Q: The target is a DUF3846 domain-containing protein from Eubacteriales: MKAIRKKPGCEPELIDIDNTLAALQTEVEGYIEVITLPYGAALICNEEGRILGLSDNGRVCGVDVVGTVLIVGTKGEEFCDVSPIDGFVEVLRHG

The starting antibody Fv, numbered sequentially along each chain, is: VH: QVQLQHSGGGLEQPGGSLRISCAASGFTVSDYDMSWVRQAPGKGLQWVSTIQSIGGPTHYADSVRGRFTVSRDTSKNMVYLQMNSLRVEDTALYYCVKMDPEDEFWGQGTLVTVSS VL: DIQMTQSPATLSVSPGETVTLSCRASQSIVIFLAWYRHKAGQAPMILVSGASSLQSGAPARFSGSGYGTEFTLTITSLQSEDFAVYYCLQQLRYPFTFGQGTKVEVK

The predicted pose of the binder on its target:
């Protein structure tokens, strides 16, 4: 599954990850929170990130985020490849 | 092949009701946000309504909220727009749209005319 | 609601010219802007989504750019089918809103 990952202090990067809860939890280093984005995309972040003291990672579409985040696509009730890639890279870069 | 086949358009009186439909093939309607967009004679495009893929939330333009209801039937692969309390200003060509950031698809539209 | 304002309202140009159309949002829409070409008697055709992503089937002479409130569509080497009305659409926040359109007509 193609996703865009943004680590605190790093440039956004296109990655390929397994479409499993375990893979998503590994990337955000904890339990996931899912926030709906336009174009049927989803922002995935650590649901306890503030409690865990994770580093500030800017703002995504009006949402302040901490720790590593992912942007993925959605199709029905499932996650899928993120699209558009270039646009969502810019969303995370402008952070 | 992706196709969107419109039906249910026609003439109604003000205060009447009409249901327009969009039959999809080549994709599953619940996998995508599905929208209705209209164009009144001599006017630009107006977004009317969307039913979202995830969870099925529905959204409406202010001018139709409370009068129109968007829905879908996954078993028939259909999207519907139930239009109640019709007004003359609802007269338009109504398009069904598969919202996909890589491959958005528009039906050819169905005409709804509201007049006395 | 987010208002979308297109300029110019009408553009008179010759085939083969390069043109730039503008779309302005009343508040930031990040990258969530689409461009459409609408020829009379046909369904609208999406050209660009996400401000800059060229759609499948859209001719390569179209390119979009912008972030926040200011967006442009550039048409290089304008073809006969490009004489049409162009709309921008914001998809950040419901209700989604189109601009009023820019008519591109032959000089």
């Amino acid at each position: 599954m193609k996703a865009i990952r943004k680590k605190p202090g790093c440039e956004p990067e296109l990655i390929d990850i397994d479409n499993t809860l375990a893979a998503l939890q590994t990337e955000v280093e904890g339990y996931i929170e899912v926030i709906t984005l336009p174009y049927g995309a989803a922002l995935i972040c650590n649901e306890e990130g503030r409690i865990l003291g994770l580093s500030d990672n800017g703002r995504v579409c009006g949402v302040d985020v901490v720790g590593t985040v992912l942007i993925v696509g959605t199709k029905g009730e499932e996650f899928c490849d993120v699209s558009p890639i270039d646009g969502f890279v810019e969303v995370l870069r402008h952070g | 092949q992706v196709q969107l086949q419109h039906s249910g358009g026609g003439l109604e009186q003000p205060g009447g009701s009409l249901r327009i439909s969009c039959a999809a093939s080549g994709f599953t309607v619940s996998d995508y946000d599905m929208s209705w967009v209209r164009q009144a004679p001599g006017k630009g495009l107006q977004w009317v309504s969307t039913i979202q893929s995830i969870g099925g939330p529905t959204h409406y333009a202010d001018s139709v909220r409370g009068r129109f209801t968007v829905s879908r039937d996954t078993s028939k692969n259909m999207v519907y727009l139930q239009m109640n309390s019709l007004r003359v200003e609802d007269t338009a060509l109504y398009y069904c749209v598969k919202m996909d950031p890589e491959d958005e698809f528009w039906g050819q539209g169905t005409l709804v005319t509201v007049s006395s | 609601d987010i208002q979308m304002t297109q300029s110019p309202a009408t553009l008179s140009v010759s085939p083969g010219e390069t043109v730039t159309l503008s779309c302005r949002a009343s508040q930031s829409i990040v990258i969530f802007l689409a461009w459409y070409r609408h020829k009379a008697g046909q369904a609208p055709m999406i050209l660009v989504s996400g401000a800059s992503s060229l759609q499948s089937g859209a001719p390569a002479r179209f390119s979009g750019s912008g972030y926040g409130t200011e967006f442009t569509l550039t048409i290089t080497s304008l073809q006969s089918e490009d004489f049409a009305v162009y709309y921008c659409l914001q998809q950040l926040r419901y209700p989604f809103t189109f601009g009023q359109g820019t008519k591109v007509e032959v000089k």

A: Everything said here about structures and binding comes from computational prediction, not measurement.

Q: What happens with asparagine in place of light Ile31, in CDR-L1?

A: The design scores far below the starting sequence, which remains the parent. Isoleucine rests against Gly87 and Val91 on a target helix, whereas asparagine only grazes those two and Glu90. A polar amide is probably a poor match for this nonpolar patch, where the glycine leaves room for a hydrophobic side chain to settle.

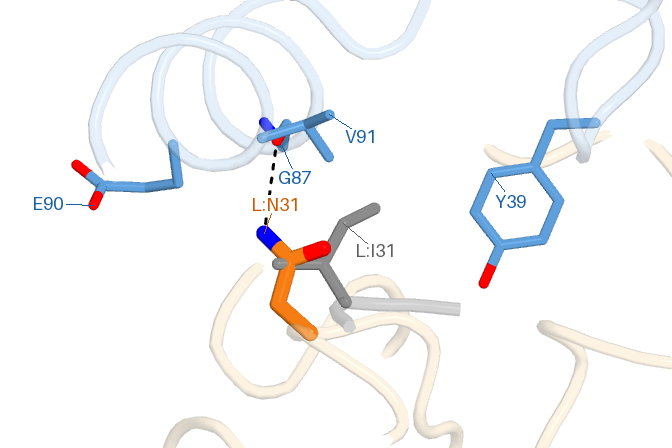
Asparagine (orange) in place of light Ile31 (gray), with target Tyr39, Gly87, Glu90 and Val91 in blue. These views use one predicted model apiece and draw its polar contacts as dashes; a bond that most other predictions lack is treated as absent in the text.

Q: And threonine in place of heavy Pro101, in CDR-H3?

A: It ranks higher and becomes the parent sequence. Proline lies against target Tyr39 and Ser83. Threonine keeps both contacts, reaches target Pro84 and adds a hydrogen bond to Ser83. Having both a methyl and a hydroxyl plausibly suits these loops, which offer rings to lean on beside a polar partner.

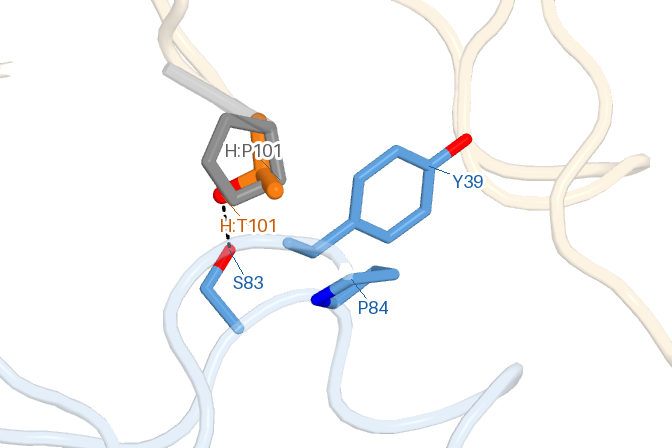
Threonine in place of heavy Pro101, with target Tyr39, Ser83 and Pro84.

Q: How does leucine fare in place of light Ile31?

A: It underperforms the parent in silico, so isoleucine stays. Leucine still meets target Gly87 but trades Val91 for Pro84, and the antibody shifts. Heavy Gln52 gains hydrogen bonds to target Thr36 and the Leu37 backbone, while heavy Thr101 loses target Ser83 and heavy Tyr32 stops pressing on target Lys75. Since leucine is similarly hydrophobic, the branching pattern seems to matter too.

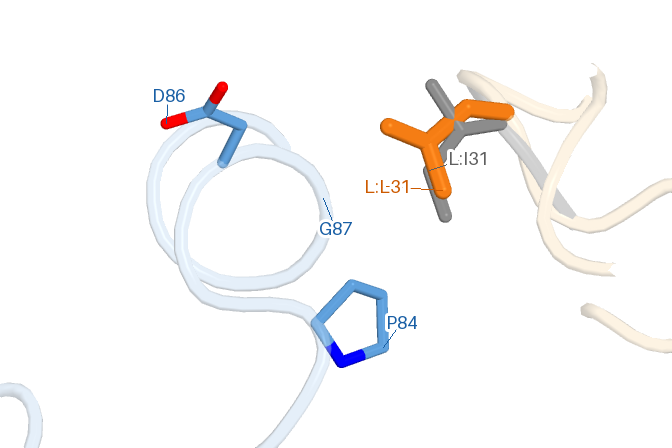
Leucine in place of light Ile31, with the old binder laid onto the new pose beside target Pro84, Asp86 and Gly87.

Q: What about leucine in place of heavy Ile54, valine in place of light Phe32 and methionine in place of light Gln91, together?

A: This design ranks far lower and is dropped. In the parent, heavy Ile54 in CDR-H2 touches target Thr74, light Phe32 in CDR-L1 nestles among target Pro38, Tyr39, Cys61 and Phe88, and light Gln91 in CDR-L3 meets target Tyr39. The mutant cannot be placed reliably, so its contacts are unknown. Losing the aromatic ring is a plausible cause, but the mutations are not separated here.

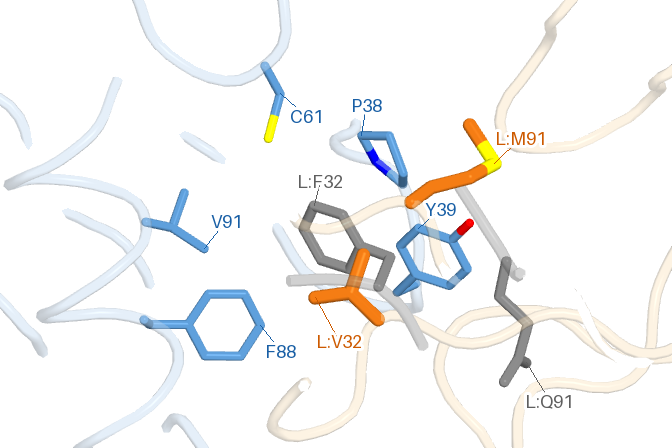
Valine in place of light Phe32 and methionine in place of light Gln91, with target Pro38, Tyr39, Cys61 and Phe88.

Q: Suppose the light chain takes leucine in place of Phe32, arginine in place of Leu33 and isoleucine in place of Gly50?

A: By the model, that is far less likely to bind, and the parent stands. Light Leu32 only brushes target Cys61 and Val91, and light Arg33 loses leucine's faint contact with target Tyr39. In CDR-L2, light Gly50 offers a backbone hydrogen bond to that tyrosine; isoleucine instead presses against target Tyr39, Pro84 and Phe88. The antibody moves, and although light Gln91 gains a bond to the tyrosine, heavy Thr101 loses its bond to target Ser83. Any of the three mutations could contribute.

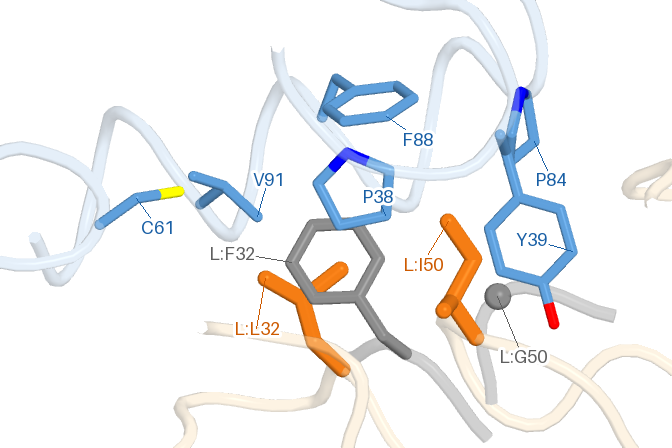
Leucine in place of light Phe32 and isoleucine in place of light Gly50, with target Tyr39, Cys61, Pro84, Phe88 and Val91.

Q: What does serine do in place of light Phe32, alone?

A: It scores far below the parent and is not kept. No dependable binding arrangement emerges. A small hydroxyl side chain presumably cannot fill the hydrophobic space among target Pro38, Tyr39, Cys61 and Phe88. This single mutation suggests that losing the ring may also hurt the two preceding designs.

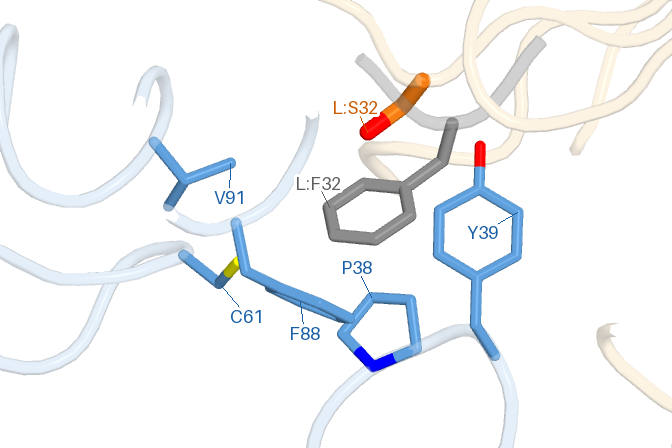
Serine in place of light Phe32, with target Pro38, Tyr39, Cys61 and Phe88.

Q: And phenylalanine in place of heavy Tyr32, in CDR-H1?

A: The two rank about level, so tyrosine stays. It lies against target Lys75 and hydrogen-bonds to it, while phenylalanine, lacking the hydroxyl, makes no consistent contact. That interaction apparently contributes little.

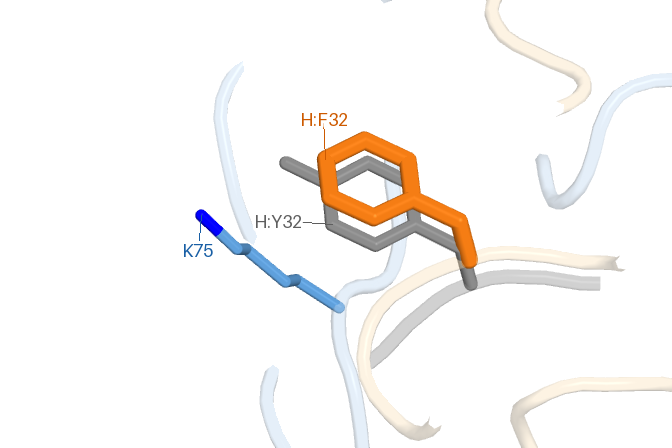
Phenylalanine in place of heavy Tyr32, with target Lys75.

Q: How about threonine in place of light Ile31?

A: It underperforms by a wide margin in silico and is set aside. Threonine merely skims target Gly87 and loses Val91. The antibody shifts, and as with leucine, heavy Gln52 bonds to target Thr36 and Leu37 while heavy Thr101 leaves target Ser83. Threonine branches like isoleucine but is shorter and more polar, so branching alone appears insufficient.

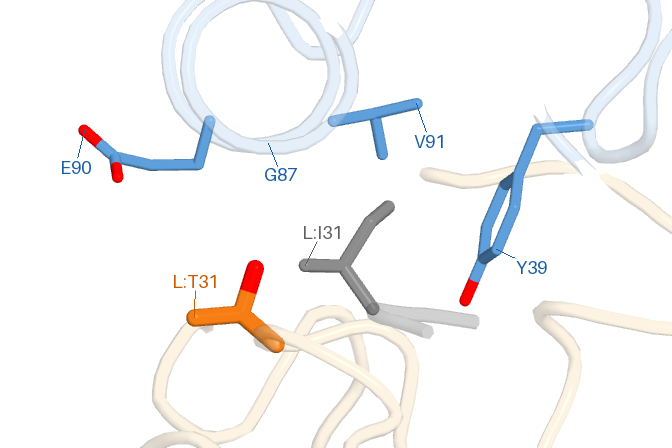
Threonine in place of light Ile31, with target Tyr39, Gly87, Glu90 and Val91.

Q: What comes of threonine in place of light Ser49, in the framework?

A: This design outperforms the parent in silico and replaces it. Serine hardly reaches target Tyr39, but threonine hydrogen-bonds to it, and light Gln91 now does too. The extra methyl may help orient the hydroxyl. Heavy Tyr32 and Ile54 lose their packing against target Lys75 and Thr74, respectively, which suggests that engaging Tyr39 matters more.

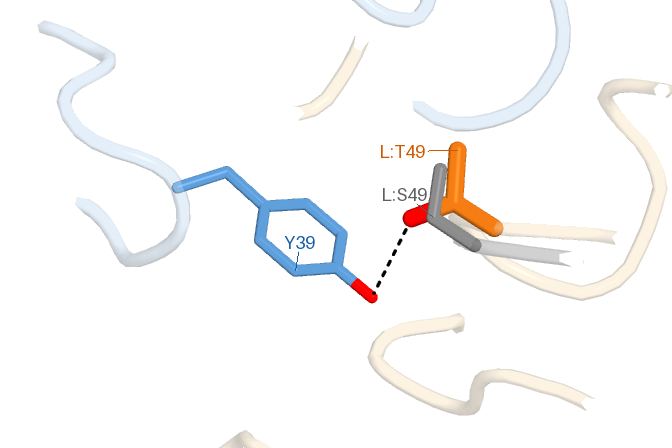
Threonine in place of light Ser49, with target Tyr39.

Q: What about combining glutamate in place of heavy Ile54, leucine in place of light Thr49 and alanine in place of light Ser53?

A: The combination scores above the parent, and all three mutations carry forward. Light Leu49 exchanges the hydrogen bond for packing against target Tyr39 and Pro84, whose rings suit a nonpolar side chain. Heavy Glu54 has no stable contact, where isoleucine meets target Gly76. In CDR-L2, light Ser53 grazes target Pro84, Asp86 and Gly87, and alanine grazes only Pro84. The leucine is a tempting explanation, but the gain belongs to the set.

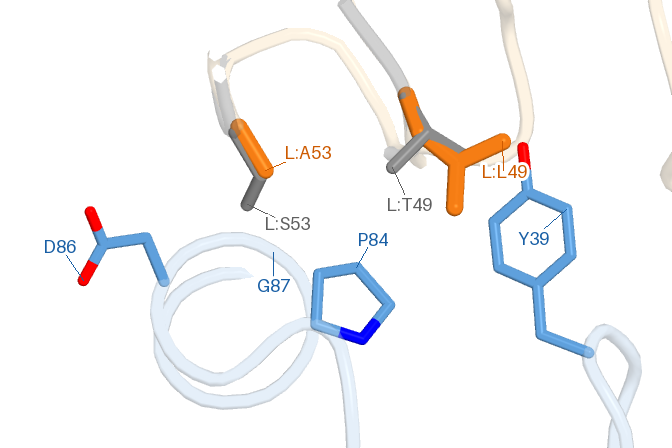
Leucine in place of light Thr49 and alanine in place of light Ser53, with target Tyr39, Pro84, Asp86 and Gly87.

Q: And serine back in place of light Leu49?

A: That ranks far lower, so leucine stays. Serine scarcely touches target Tyr39 and misses Pro84, and light Gln91 loses its hydrogen bond to the tyrosine. Both threonine and leucine do better than serine here, so some bulk may help hold the tyrosine in position. Leucine's advantage over threonine is still not isolated.

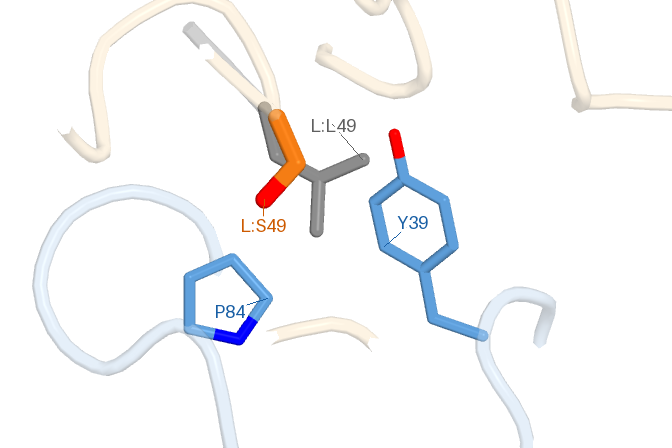
Serine in place of light Leu49, with target Tyr39 and Pro84.

Q: How does phenylalanine do in place of heavy Glu54?

A: It scores about the same, and the parent sequence is unchanged. The ring settles against target Lys75 and Gly76, where glutamate has no lasting partner. Again, contact with this stretch of the target seems to count for little.

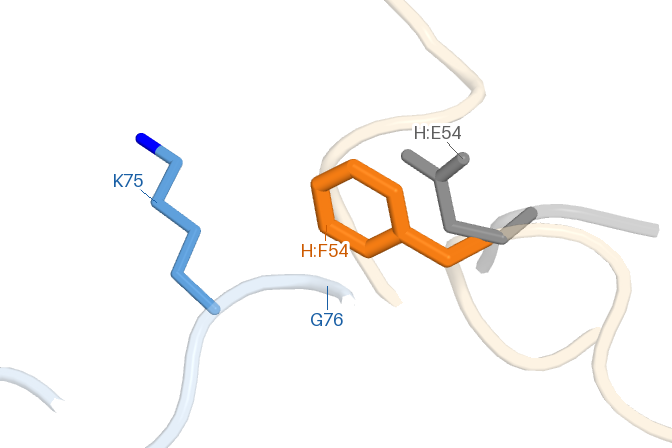
Phenylalanine in place of heavy Glu54, with target Lys75 and Gly76.

Q: What about glutamate in place of light Arg93, in CDR-L3?

A: The model finds it less likely to bind, so arginine is retained. Neither residue holds a steady contact with the target, so contacts do not explain the result. The charge reversal might act at longer range.

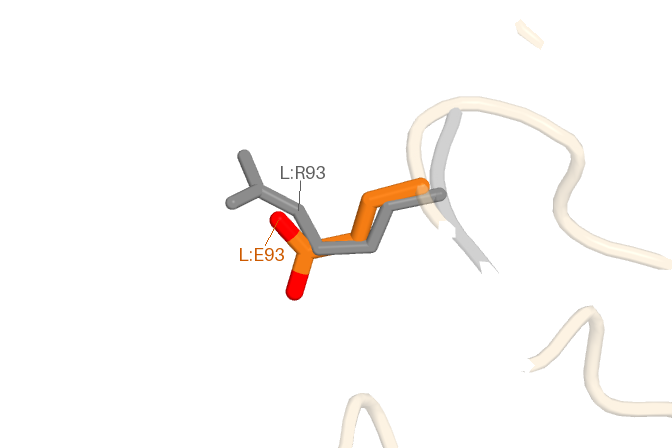
Glutamate in place of light Arg93, with no target residue close enough to be drawn.

Q: And tryptophan in place of light Gln91?

A: It falls far below the parent in the ranking and is discarded. Glutamine both lies against target Tyr39 and hydrogen-bonds to it. Tryptophan touches Tyr39 and Pro84 without that bond, and the antibody repositions. Heavy Asp33 picks up target Tyr39, but light Ile31 loses target Val91, and light Phe32 loses target Pro38 and Tyr39. The large indole probably cannot fit without disturbing its neighbours.

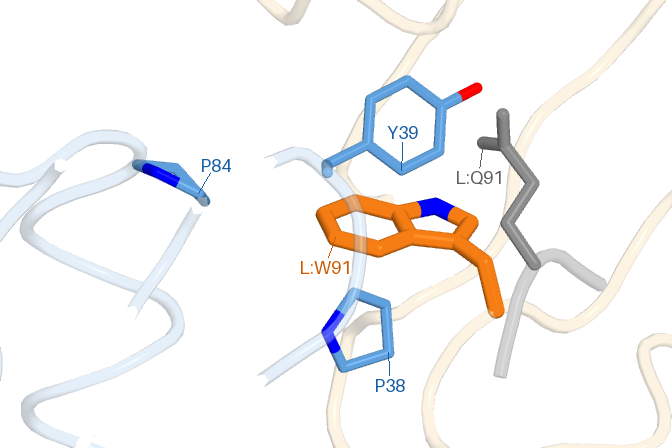
Tryptophan in place of light Gln91, with target Pro38, Tyr39 and Pro84.

Q: What happens with glutamine in place of light Ile31?

A: Binding is far less likely, by the model, and isoleucine remains. The design has no trustworthy placement to compare with isoleucine's fit against target Gly87 and Val91. As with asparagine and threonine, a polar side chain appears ill suited to this helix face.

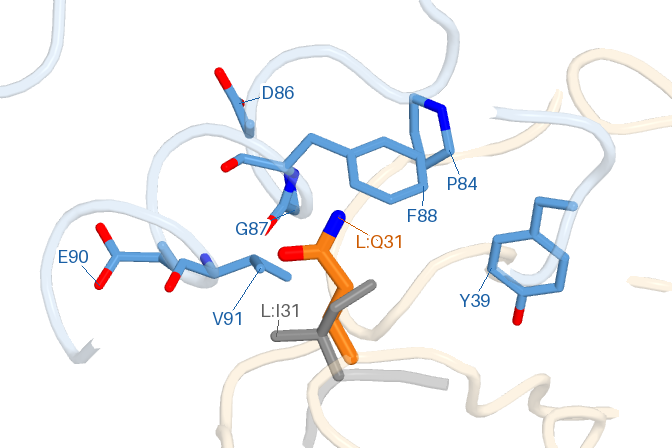
Glutamine in place of light Ile31, laid onto the earlier design's pose, with target residues including Gly87, Phe88, Glu90 and Val91.

Q: Suppose a design has phenylalanine in place of heavy Glu54, proline in place of heavy Thr101 and glutamate in place of light Arg93?

A: It underperforms in silico, and none of these is kept. Heavy Phe54 gains a contact with target Glu77, while light Glu93, like arginine, has no regular partner. Heavy Pro101 still touches target Ser83 but lacks threonine's hydrogen bond and its contacts with Tyr39 and Pro84. Light Leu49 also loses target Pro84, and light Gln91 its bond to target Tyr39. The earlier single mutations point to the proline and glutamate as likelier causes than the phenylalanine.

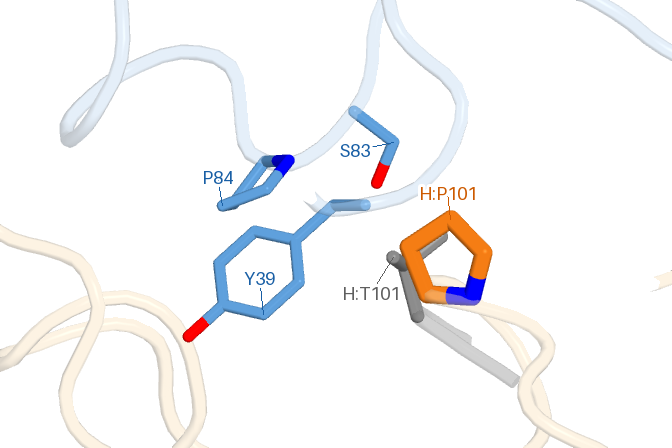
Proline in place of heavy Thr101, with target Tyr39, Ser83 and Pro84.

Q: How about isoleucine in place of light Ala34, in CDR-L1?

A: The design scores far below the parent, so alanine stays. Either residue only brushes target Tyr39, but with isoleucine the hydrogen bond from light Gln91 to that tyrosine disappears. The added bulk may crowd the surrounding side chains.

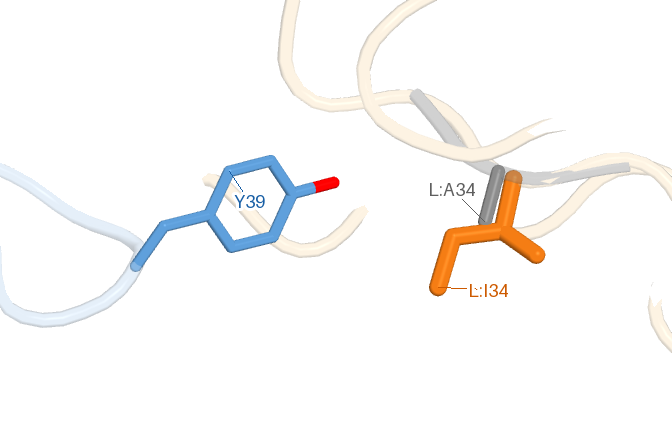
Isoleucine in place of light Ala34, with target Tyr39.

Q: Which design ranks highest overall?

A: It has glutamate in place of heavy Ile54, threonine in place of heavy Pro101, leucine in place of light Ser49 and alanine in place of light Ser53. It ranks far above the start, with a confidently predicted interface. Its sequence is: VH: QVQLQHSGGGLEQPGGSLRISCAASGFTVSDYDMSWVRQAPGKGLQWVSTIQSEGGPTHYADSVRGRFTVSRDTSKNMVYLQMNSLRVEDTALYYCVKMDTEDEFWGQGTLVTVSS VL: DIQMTQSPATLSVSPGETVTLSCRASQSIVIFLAWYRHKAGQAPMILVLGASALQSGAPARFSGSGYGTEFTLTITSLQSEDFAVYYCLQQLRYPFTFGQGTKVEVK

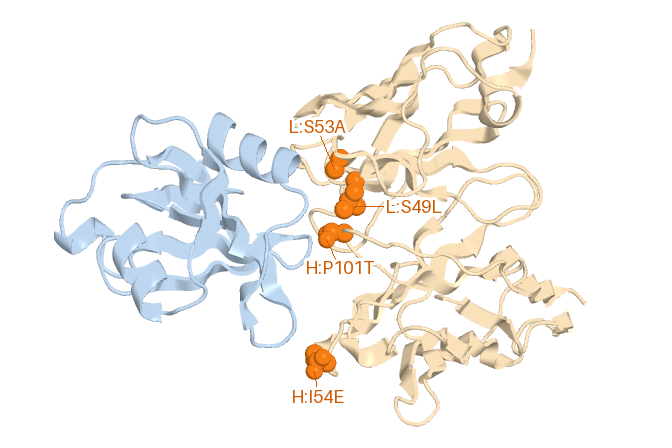
The whole final complex, with the target pale blue, the binder pale orange and the side chains that differ from the start as orange spheres.

Q: What does this target want from a binder?

A: The predictions favor surrounding target Tyr39 with both packing and hydrogen bonds. Light Gln91 and the backbone of light Gly50 supply the bonds, and nonpolar light Leu49 spans the tyrosine and target Pro84. Heavy Thr101 touches both and hydrogen-bonds to target Ser83, which heavy Glu102 also meets.

They also favor closely fitting hydrophobic side chains nearby: aromatic light Phe32 among target Pro38, Tyr39, Cys61 and Phe88, and light Ile31 against target Gly87 and Val91. Light Tyr67 lies along target Glu90 and His94, though no mutation tests it.

The predictions disfavor polar residues or even leucine at light 31, losing the ring at light 32, serine at light 49, added bulk at light 34 or 91, glutamate at light 93 and proline at heavy 101. Extra contact around target Lys75 and Gly76 brings little predicted benefit.